A phenylalanine in a surface loop, with a proline beside it, gives this site on a DJ-1/PfpI family protein from Bacteroidales its character. Nearby lie a short helix bearing a valine and a glutamate, and a polar loop with adjacent serines. The binder is a helical miniprotein of 73 residues. All structures and effects described here come from computation, and none has been confirmed by experiment.

Target sequence: MKAYILLAEGFETIEALTPLDILRRCGVDTRTVSISDSLDVVSSHGLIVKADHLLSDDITDGDMVILPGGFPGYVNLGESQQVLDLVRSYDDAGKYVAAICGAPTVLRAAGVGIGKKITCHSSVSDEMAGEYICTCGDVERDGNFITGKGAGLSLPFALSLAEVLSPIETVQKVRQGLQIA

Starting binder: DELTRRLSDAQRFYIAAQRELRARRAAGRSSSSSSGPSASSGSWADLEANVGNYSDADLERLMREAIEFFKVI

This is the structural model for those sequences.
Amino acid sequence: MKAYILLAEGFETIEALTPLDILRRCGVDTRTVSISDSLDVVSSHGLIVKADHLLSDDITDGDMVILPGGFPGYVNLGESQQVLDLVRSYDDAGKYVAAICGAPTVLRAAGVGIGKKITCHSSVSDEMAGEYICTCGDVERDGNFITGKGAGLSLPFALSLAEVLSPIETVQKVRQGLQIA
Amino acid sequence: DELTRRLSDAQRFYIAAQRELRARRAAGRSSSSSSGPSASSGSWADLEANVGNYSDADLERLMREAIEFFKVI
Repeated sequence: MKAYILLAEGFETIEALTPLDILRRCGVDTRTVSISDSLDVVSSHGLIVKADHLLSDDITDGDMVILPGGFPGYVNLGESQQVLDLVRSYDDAGKYVAAICGAPTVLRAAGVGIGKKITCHSSVSDEMAGEYICTCGDVERDGNFITGKGAGLSLPFALSLAEVLSPIETVQKVRQGLQIA
Repeated sequence: DELTRRLSDAQRFYIAAQRELRARRAAGRSSSSSSGPSASSGSWADLEANVGNYSDADLERLMREAIEFFKVI
């Protein structure tokens, strides 16, 4: 199984790095993709990360695309036509699309998952409510869409991604190693 | 609530300002003077409504203020 995490300038550090860590612990081939013309991406709190790929690389070979939030990270994702096209490509292929915090607005911008149950950050819930069923839960899964509420829910969100991409016994071992019940 | 509304308004301003600066760049335009209300006296909604009236430097500064506002909240 292979997953790509898209990194825009201003990405939320916890929301991006928690899925990266958890999925790699599960043995998922998890890679970071800069959506700009540089491999160096600055988080919303000043961490500089060197991504594994640029968006210009062919990253359609994955099983999941992951959209972290962060302000203005999620805005920059939604303003990128290449990101919107990639998200549509994964949805058209029945592959997993995951988004957390403000990044569910990227699903709306791409026009995917209309009518699905989702969660998102409260600051964007009114924007989503006209076209999606917003549950306000911590994490939601509806078909190939997995959404998380925000940075404080990054661990449950990442574990939900792992449950889709890994055997349950692998996820259970990772939970023990993380010291969670 | 009021905090959620203020967060939404700051996000909307940021998007409008970013699009305005991109449009100026694509057209080969820039602006060195501002004719809209100052950030200290206006709401995020007022800033969004006047986005075309601000200099490039003021828009960039206001966009950084929106980011800082979002970090605190």

The binder's first helix runs across the site. Its T4, L7 and S8 meet the target's S122 and S123, while its Q11, Y14 and I15 cover the target's F71, P72, Y74 and V75. Farther along, binder Q18 hydrogen-bonds to target N76, and R19 and R22 form salt bridges with target E79. From the third helix, I67 and F70 also reach target F71. Each candidate alters the binder and is compared with the parent, the best design up to that point.

## Candidate 1: Y14F, R19Y, I67R

Together, Y14F, R19Y and I67R are predicted to weaken binding greatly. In the parent, Y14 lies against target F71, P72 and V75, R19 pairs with E79, and I67 touches F71 and P72. The candidate cannot be placed reliably, so its contacts are unknown. It loses a hydroxyl and a salt-bridging group and brings charge to a nonpolar patch, any of which could matter.

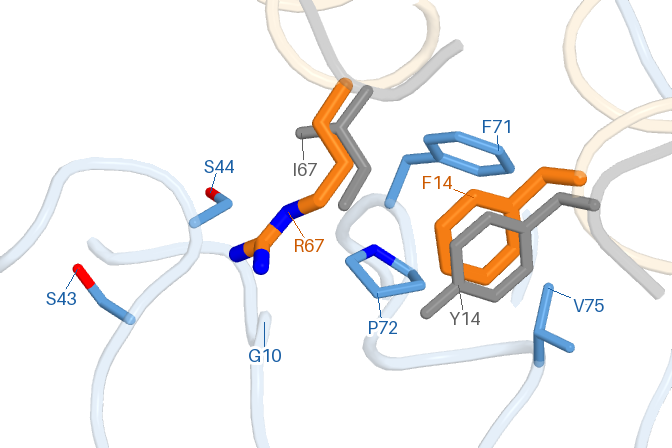
I67R and Y14F near target F71, P72 and V75, with old side chains gray, new ones orange and target residues blue. Here and below, any dashes link polar atoms that lie close in one sampled model; the description keeps to bonds found in a majority of the models.

## Candidate 2: I15L, R19Y

With I15L and R19Y in the first helix, predicted binding is weaker. Leucine reshapes the side chain that rests on target V75, and tyrosine cannot reproduce arginine's charge pairing with E79. No dependable arrangement of the complex emerges, and the two effects cannot be separated here.

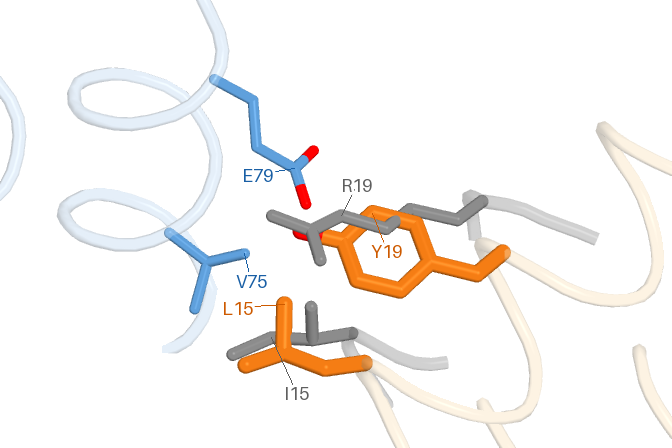
I15L and R19Y beside target V75 and E79.

## Candidate 3: T4I, F70N

T4I, early in the first helix, and F70N, in the third, are predicted to strengthen binding. Threonine touches target S122, whereas isoleucine reaches S123 as well. Asparagine keeps the contact with target F71 despite having no aromatic ring. Broader packing on the serine loop is a plausible source of the gain, though neither change is tested alone. Both pass into the new parent.

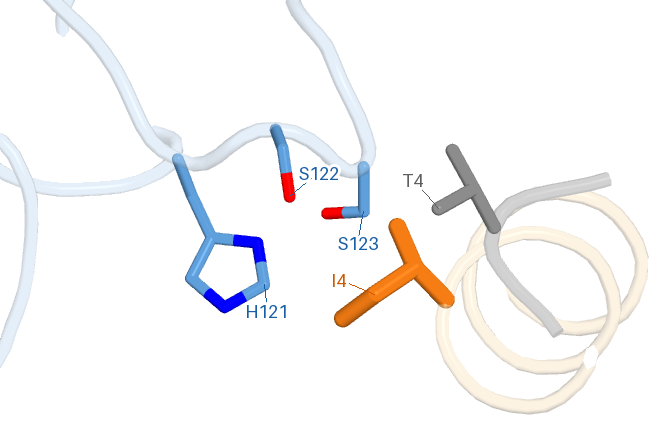
T4I next to target H121, S122 and S123.

## Candidate 4: S8E, Q11M, I15F

Predicted binding falls sharply when S8E, Q11M and I15F are combined in the first helix. The parent's S8 hydrogen-bonds to the backbone of target S123, and its Q11 packs against F71 and Y74 while hydrogen-bonding to Y74 and S123. Methionine lacks that amide, and both glutamate and the phenylalanine facing V75 need extra room. Lost hydrogen bonds or crowding may be responsible, but the modelled complex is too uncertain to tell.

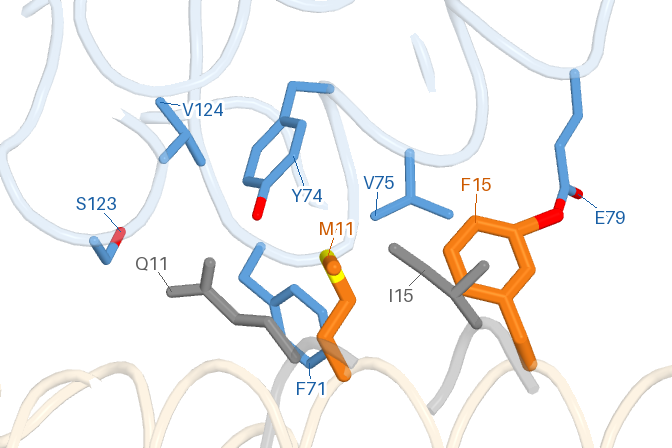
Q11M and I15F with target F71, Y74, V75, E79 and S123.

## Candidate 5: Q18M

The single change Q18M, in the first helix, is predicted to strengthen binding. In this parent, the glutamine only grazes target V75, N76 and E79, without the hydrogen bond seen at the start. Methionine settles against V75 and E79. A flexible, nonpolar chain probably covers the valine and the carbon stem of the glutamate better than a loosely engaged amide does. M18 is carried forward.

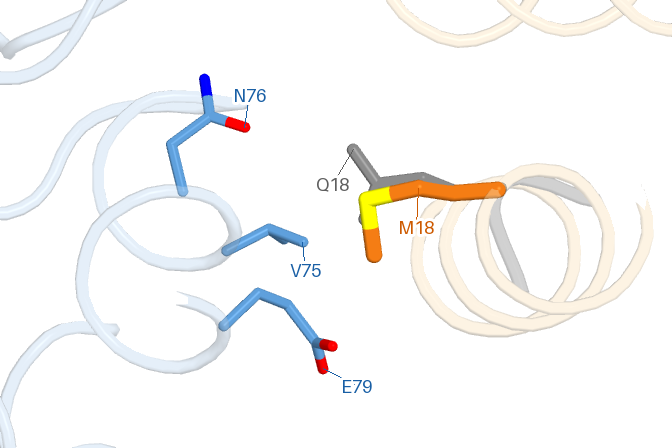
Q18M alongside target V75, N76 and E79.

## Candidate 6: Y14I

With Y14I alone, predicted binding is far weaker. Tyrosine spans target F71, P72 and V75 from the middle of the first helix, and with isoleucine there the binder finds no convincing position. Nonpolar character is evidently insufficient, which suggests that the reach and flat face of the ring matter.

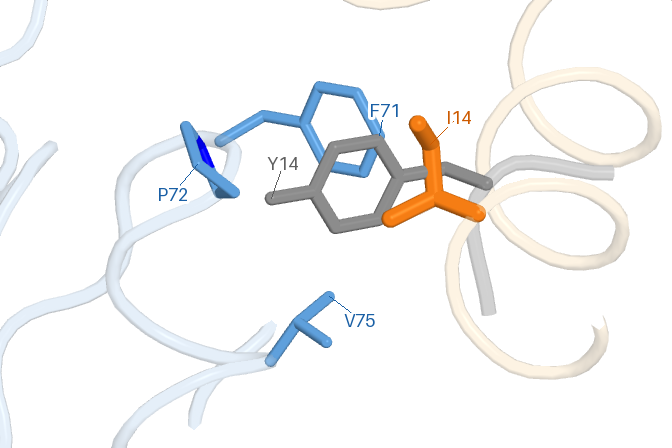
Y14I facing target F71, P72 and V75.

## Candidate 7: N53S

N53S leaves predicted binding essentially unchanged. This position in the second helix has no lasting contact with the target as either asparagine or serine, so exchanging these small polar residues offers the interface little. The parent keeps N53.

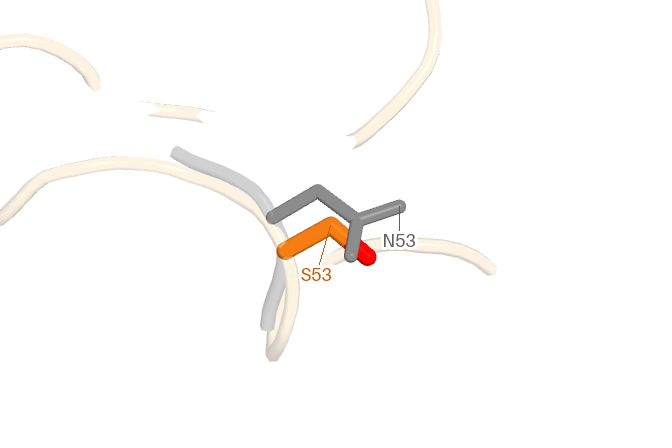
N53S, with no target residue near enough to be drawn.

## Candidate 8: S33A, R64D, F69L

Combining S33A, in a loop, with R64D and F69L, in the third helix, is predicted to strengthen binding. None of these positions touches the target steadily, before or after. Elsewhere, however, the binder's K71 gains a backbone hydrogen bond to target H45. The changes may shift how the binder's tail lies, but the contacts do not reveal which is responsible. All three join the parent.

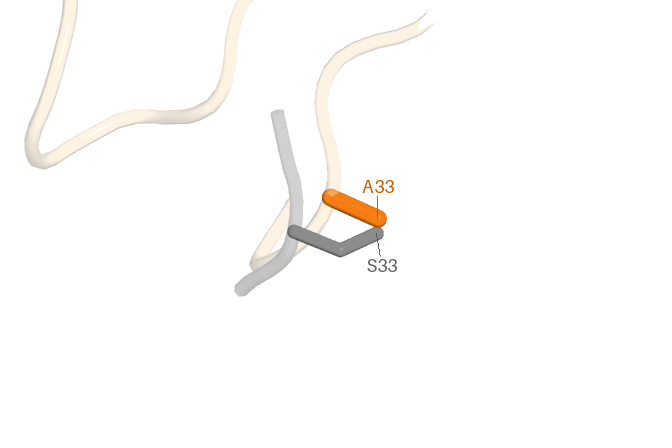
S33A, with no target residue within drawing distance.

## Candidate 9: I67K

Predicted binding is about the same with I67K in the third helix. Isoleucine touches target F71 and P72, while lysine retains only P72. Its long carbon chain may supply enough nonpolar surface, and the missing contact with F71 seems to cost little. I67 stays.

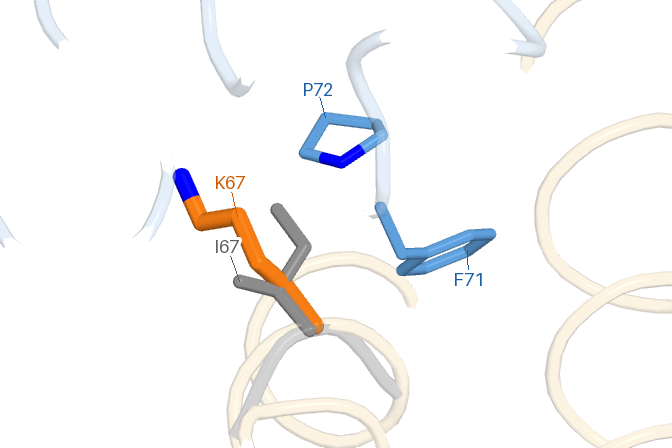
I67K near target F71 and P72.

## Candidate 10: Y14H, I67M, N70E

The set Y14H, I67M and N70E is predicted to weaken binding severely. All three parent residues touch target F71, and the candidate yields no trustworthy complex. Histidine offers a smaller, more polar ring, methionine adds flexibility, and glutamate introduces charge beside a nonpolar surface. Earlier results make position 14 a likelier cause than 67, although N70E may contribute.

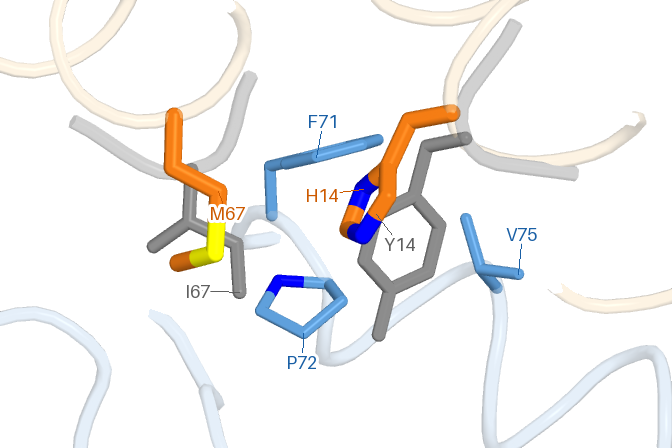
Y14H and I67M around target F71, P72 and V75.

## Candidate 11: Q11L, I15H

For Q11L with I15H, both in the first helix, predicted binding is greatly reduced. Leucine cannot make glutamine's hydrogen bonds to target Y74 and S123, and histidine puts a polar ring where isoleucine meets V75. The binder's placement is again unresolved. As in candidate 4, removal of the Q11 amide is a reasonable suspect, but position 15 changes in both cases.

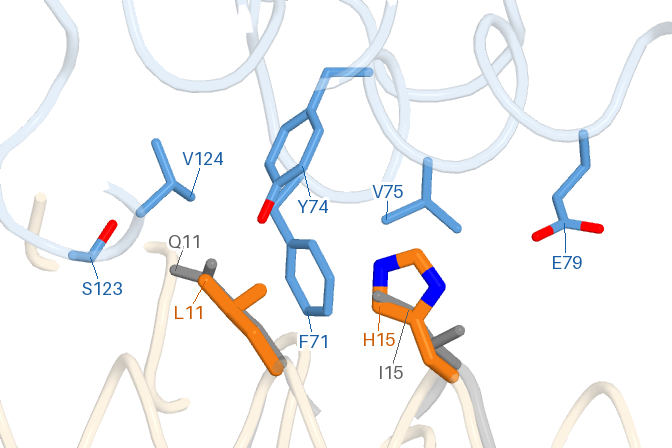
Q11L and I15H with target F71, Y74, V75 and S123.

## Candidate 12: D64E

D64E has no appreciable effect on predicted binding. The third-helix side chain grows by one carbon and keeps its negative charge, and neither version holds a contact with the target. The parent retains D64.

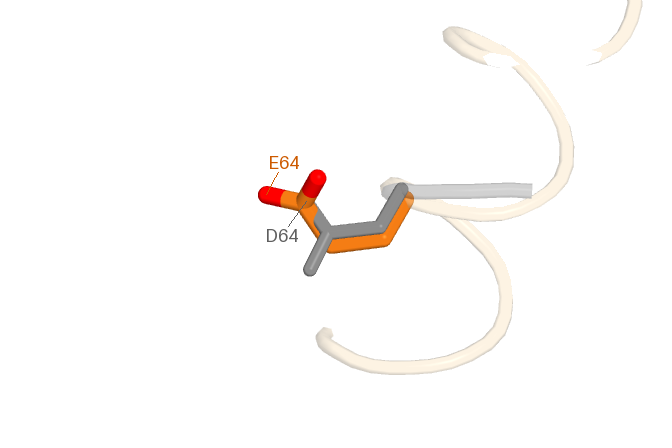
D64E, shown without target residues because none is close.

## Candidate 13: I4Q, Y14M

I4Q and Y14M, both in the first helix, are predicted to weaken binding substantially. Glutamine replaces isoleucine's packing with hydrogen bonds to target S122 and the backbone of S123. Methionine keeps F71 and P72 but loses tyrosine's contact with V75, while binder R19 gains packing against E79. The new interactions do not make up the difference. Incomplete coverage at position 14 is a plausible cause, though I4Q may share the cost.

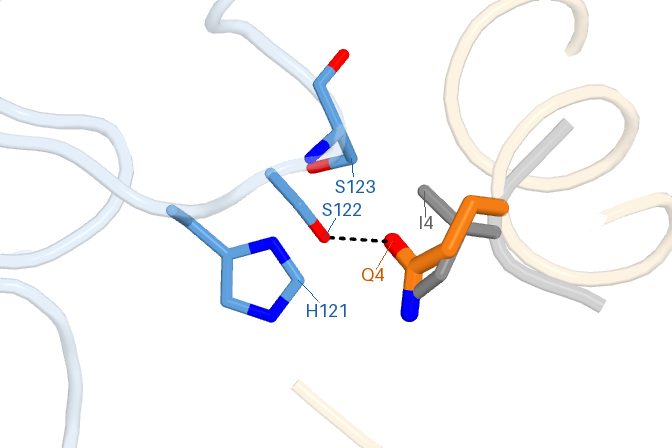
I4Q beside target H121, S122 and S123.

## Candidate 14: Y14V

Predicted binding is reduced by Y14V. The short valine reaches target F71 but loses P72 and V75, and binder M18 no longer packs against E79. This supports the inference that tyrosine serves by spanning the whole patch. The contacts do not explain why valine costs less than isoleucine does on its earlier parent.

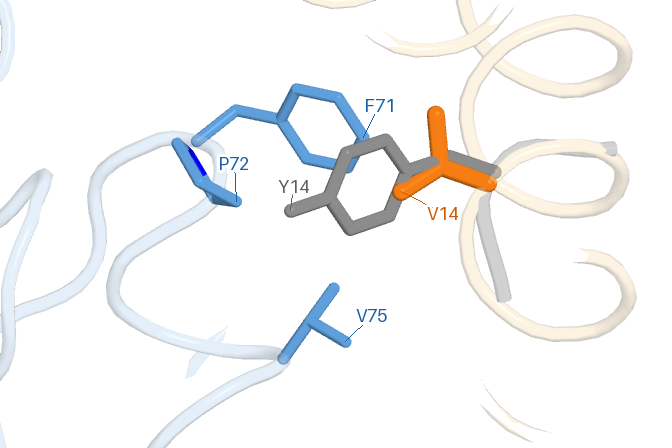
Y14V opposite target F71, P72 and V75.

## Candidate 15: I15Q, K71E, I73D

With I15Q in the first helix and K71E and I73D in the binder's tail, predicted binding is much weaker. Glutamine preserves the contact with target V75 and adds a hydrogen bond to E79. Binder E71, however, merely brushes target S44 and loses the backbone bond to H45, and D73 gives up isoleucine's packing on target H121. New packing of binder R19 on E79 and A66 on target F71 does not compensate. The acidic tail may be detaching, although no change is isolated.

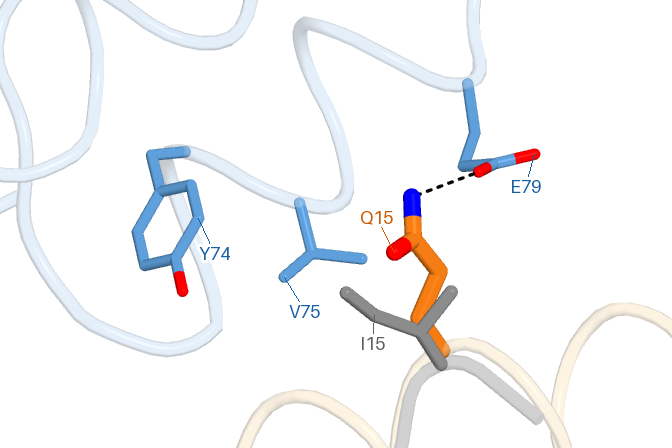
I15Q near target Y74, V75 and E79.

## Candidate 16: I15L

On its own, I15L leaves predicted binding roughly level. Leucine packs against target E79 in place of V75, and binder M18 also loses V75, so the packing seems to rearrange at little net cost. This points toward R19Y as the liability in candidate 2, though the parents differ. I15 is retained.

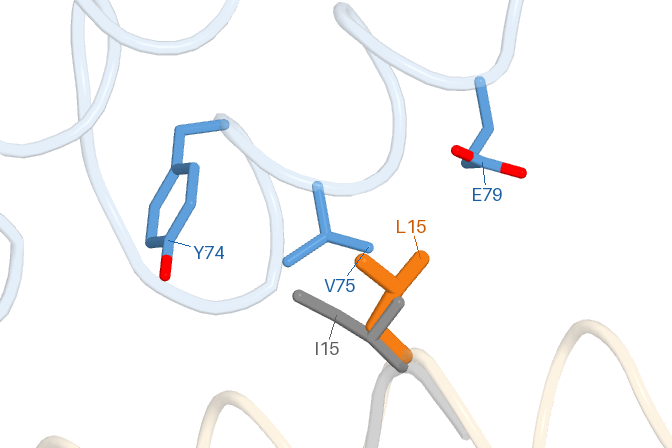
I15L with target Y74, V75 and E79.

## Candidate 17: K71S

With K71S in the binder's tail, predicted binding is unchanged. Serine keeps the backbone hydrogen bond to target H45, an interaction that evidently needs no lysine. Its loss in candidate 15 may therefore reflect the added negative charge or the accompanying changes. The parent keeps K71.

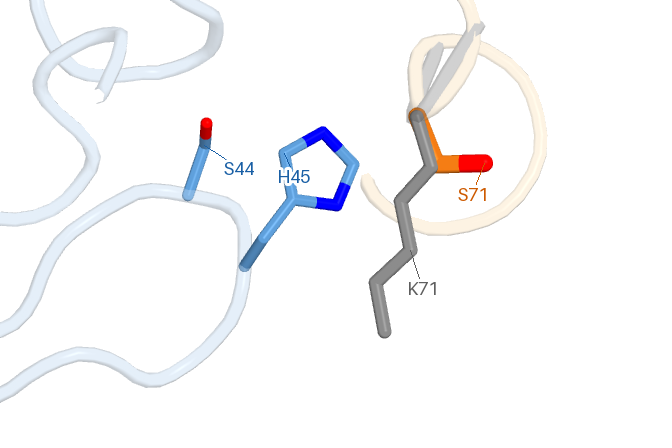
K71S next to target S44 and H45.

## What the site asks of a binder

The best design is candidate 8, which carries T4I, Q18M, S33A, R64D, F69L and F70N. Its modelled interface is confident, and its predicted binding is far stronger than that of the starting binder.

Final binder: DELIRRLSDAQRFYIAAMRELRARRAAGRSSSASSGPSASSGSWADLEANVGNYSDADLERLMDEAIELNKVI

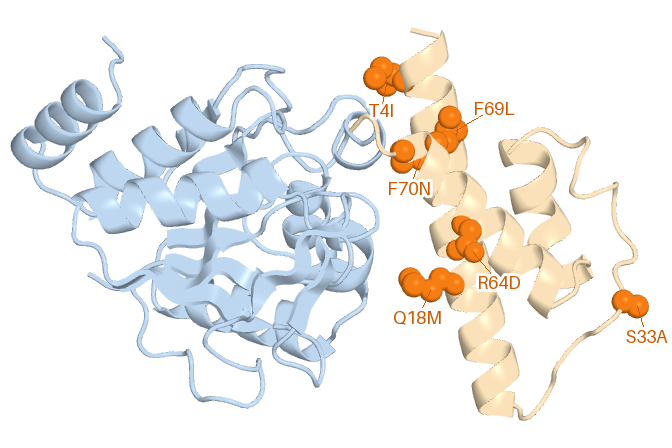
The whole final complex, with the target pale blue, the binder pale orange and side chains that differ from the start as orange spheres.

The predictions favor a first helix with tyrosine at position 14, covering target F71, P72 and V75. On one side, they favor flexible, nonpolar methionine at 18 and isoleucine or leucine at 15, with R19 and R22 paired to target E79. On the other, they favor keeping the hydrogen bonds of Q11 and S8 to the target's Y74 and S123 region, with isoleucine at 4 against the serines. Support for positions 4, 8, 11 and 19 comes from combined changes, and R22 is never varied.

The binder's far end allows more freedom. Position 67 accepts isoleucine or lysine, position 70 needs no ring, and position 71 accepts lysine or serine while bonding through the backbone to target H45. Nonpolar I73 rests on target H121.

The clearest thing to avoid is a shorter aliphatic residue at 14. More tentatively, the predictions disfavor losing the Q11 amide or the R19 charge, making the tail acidic, and giving up nonpolar packing for extra hydrogen bonds.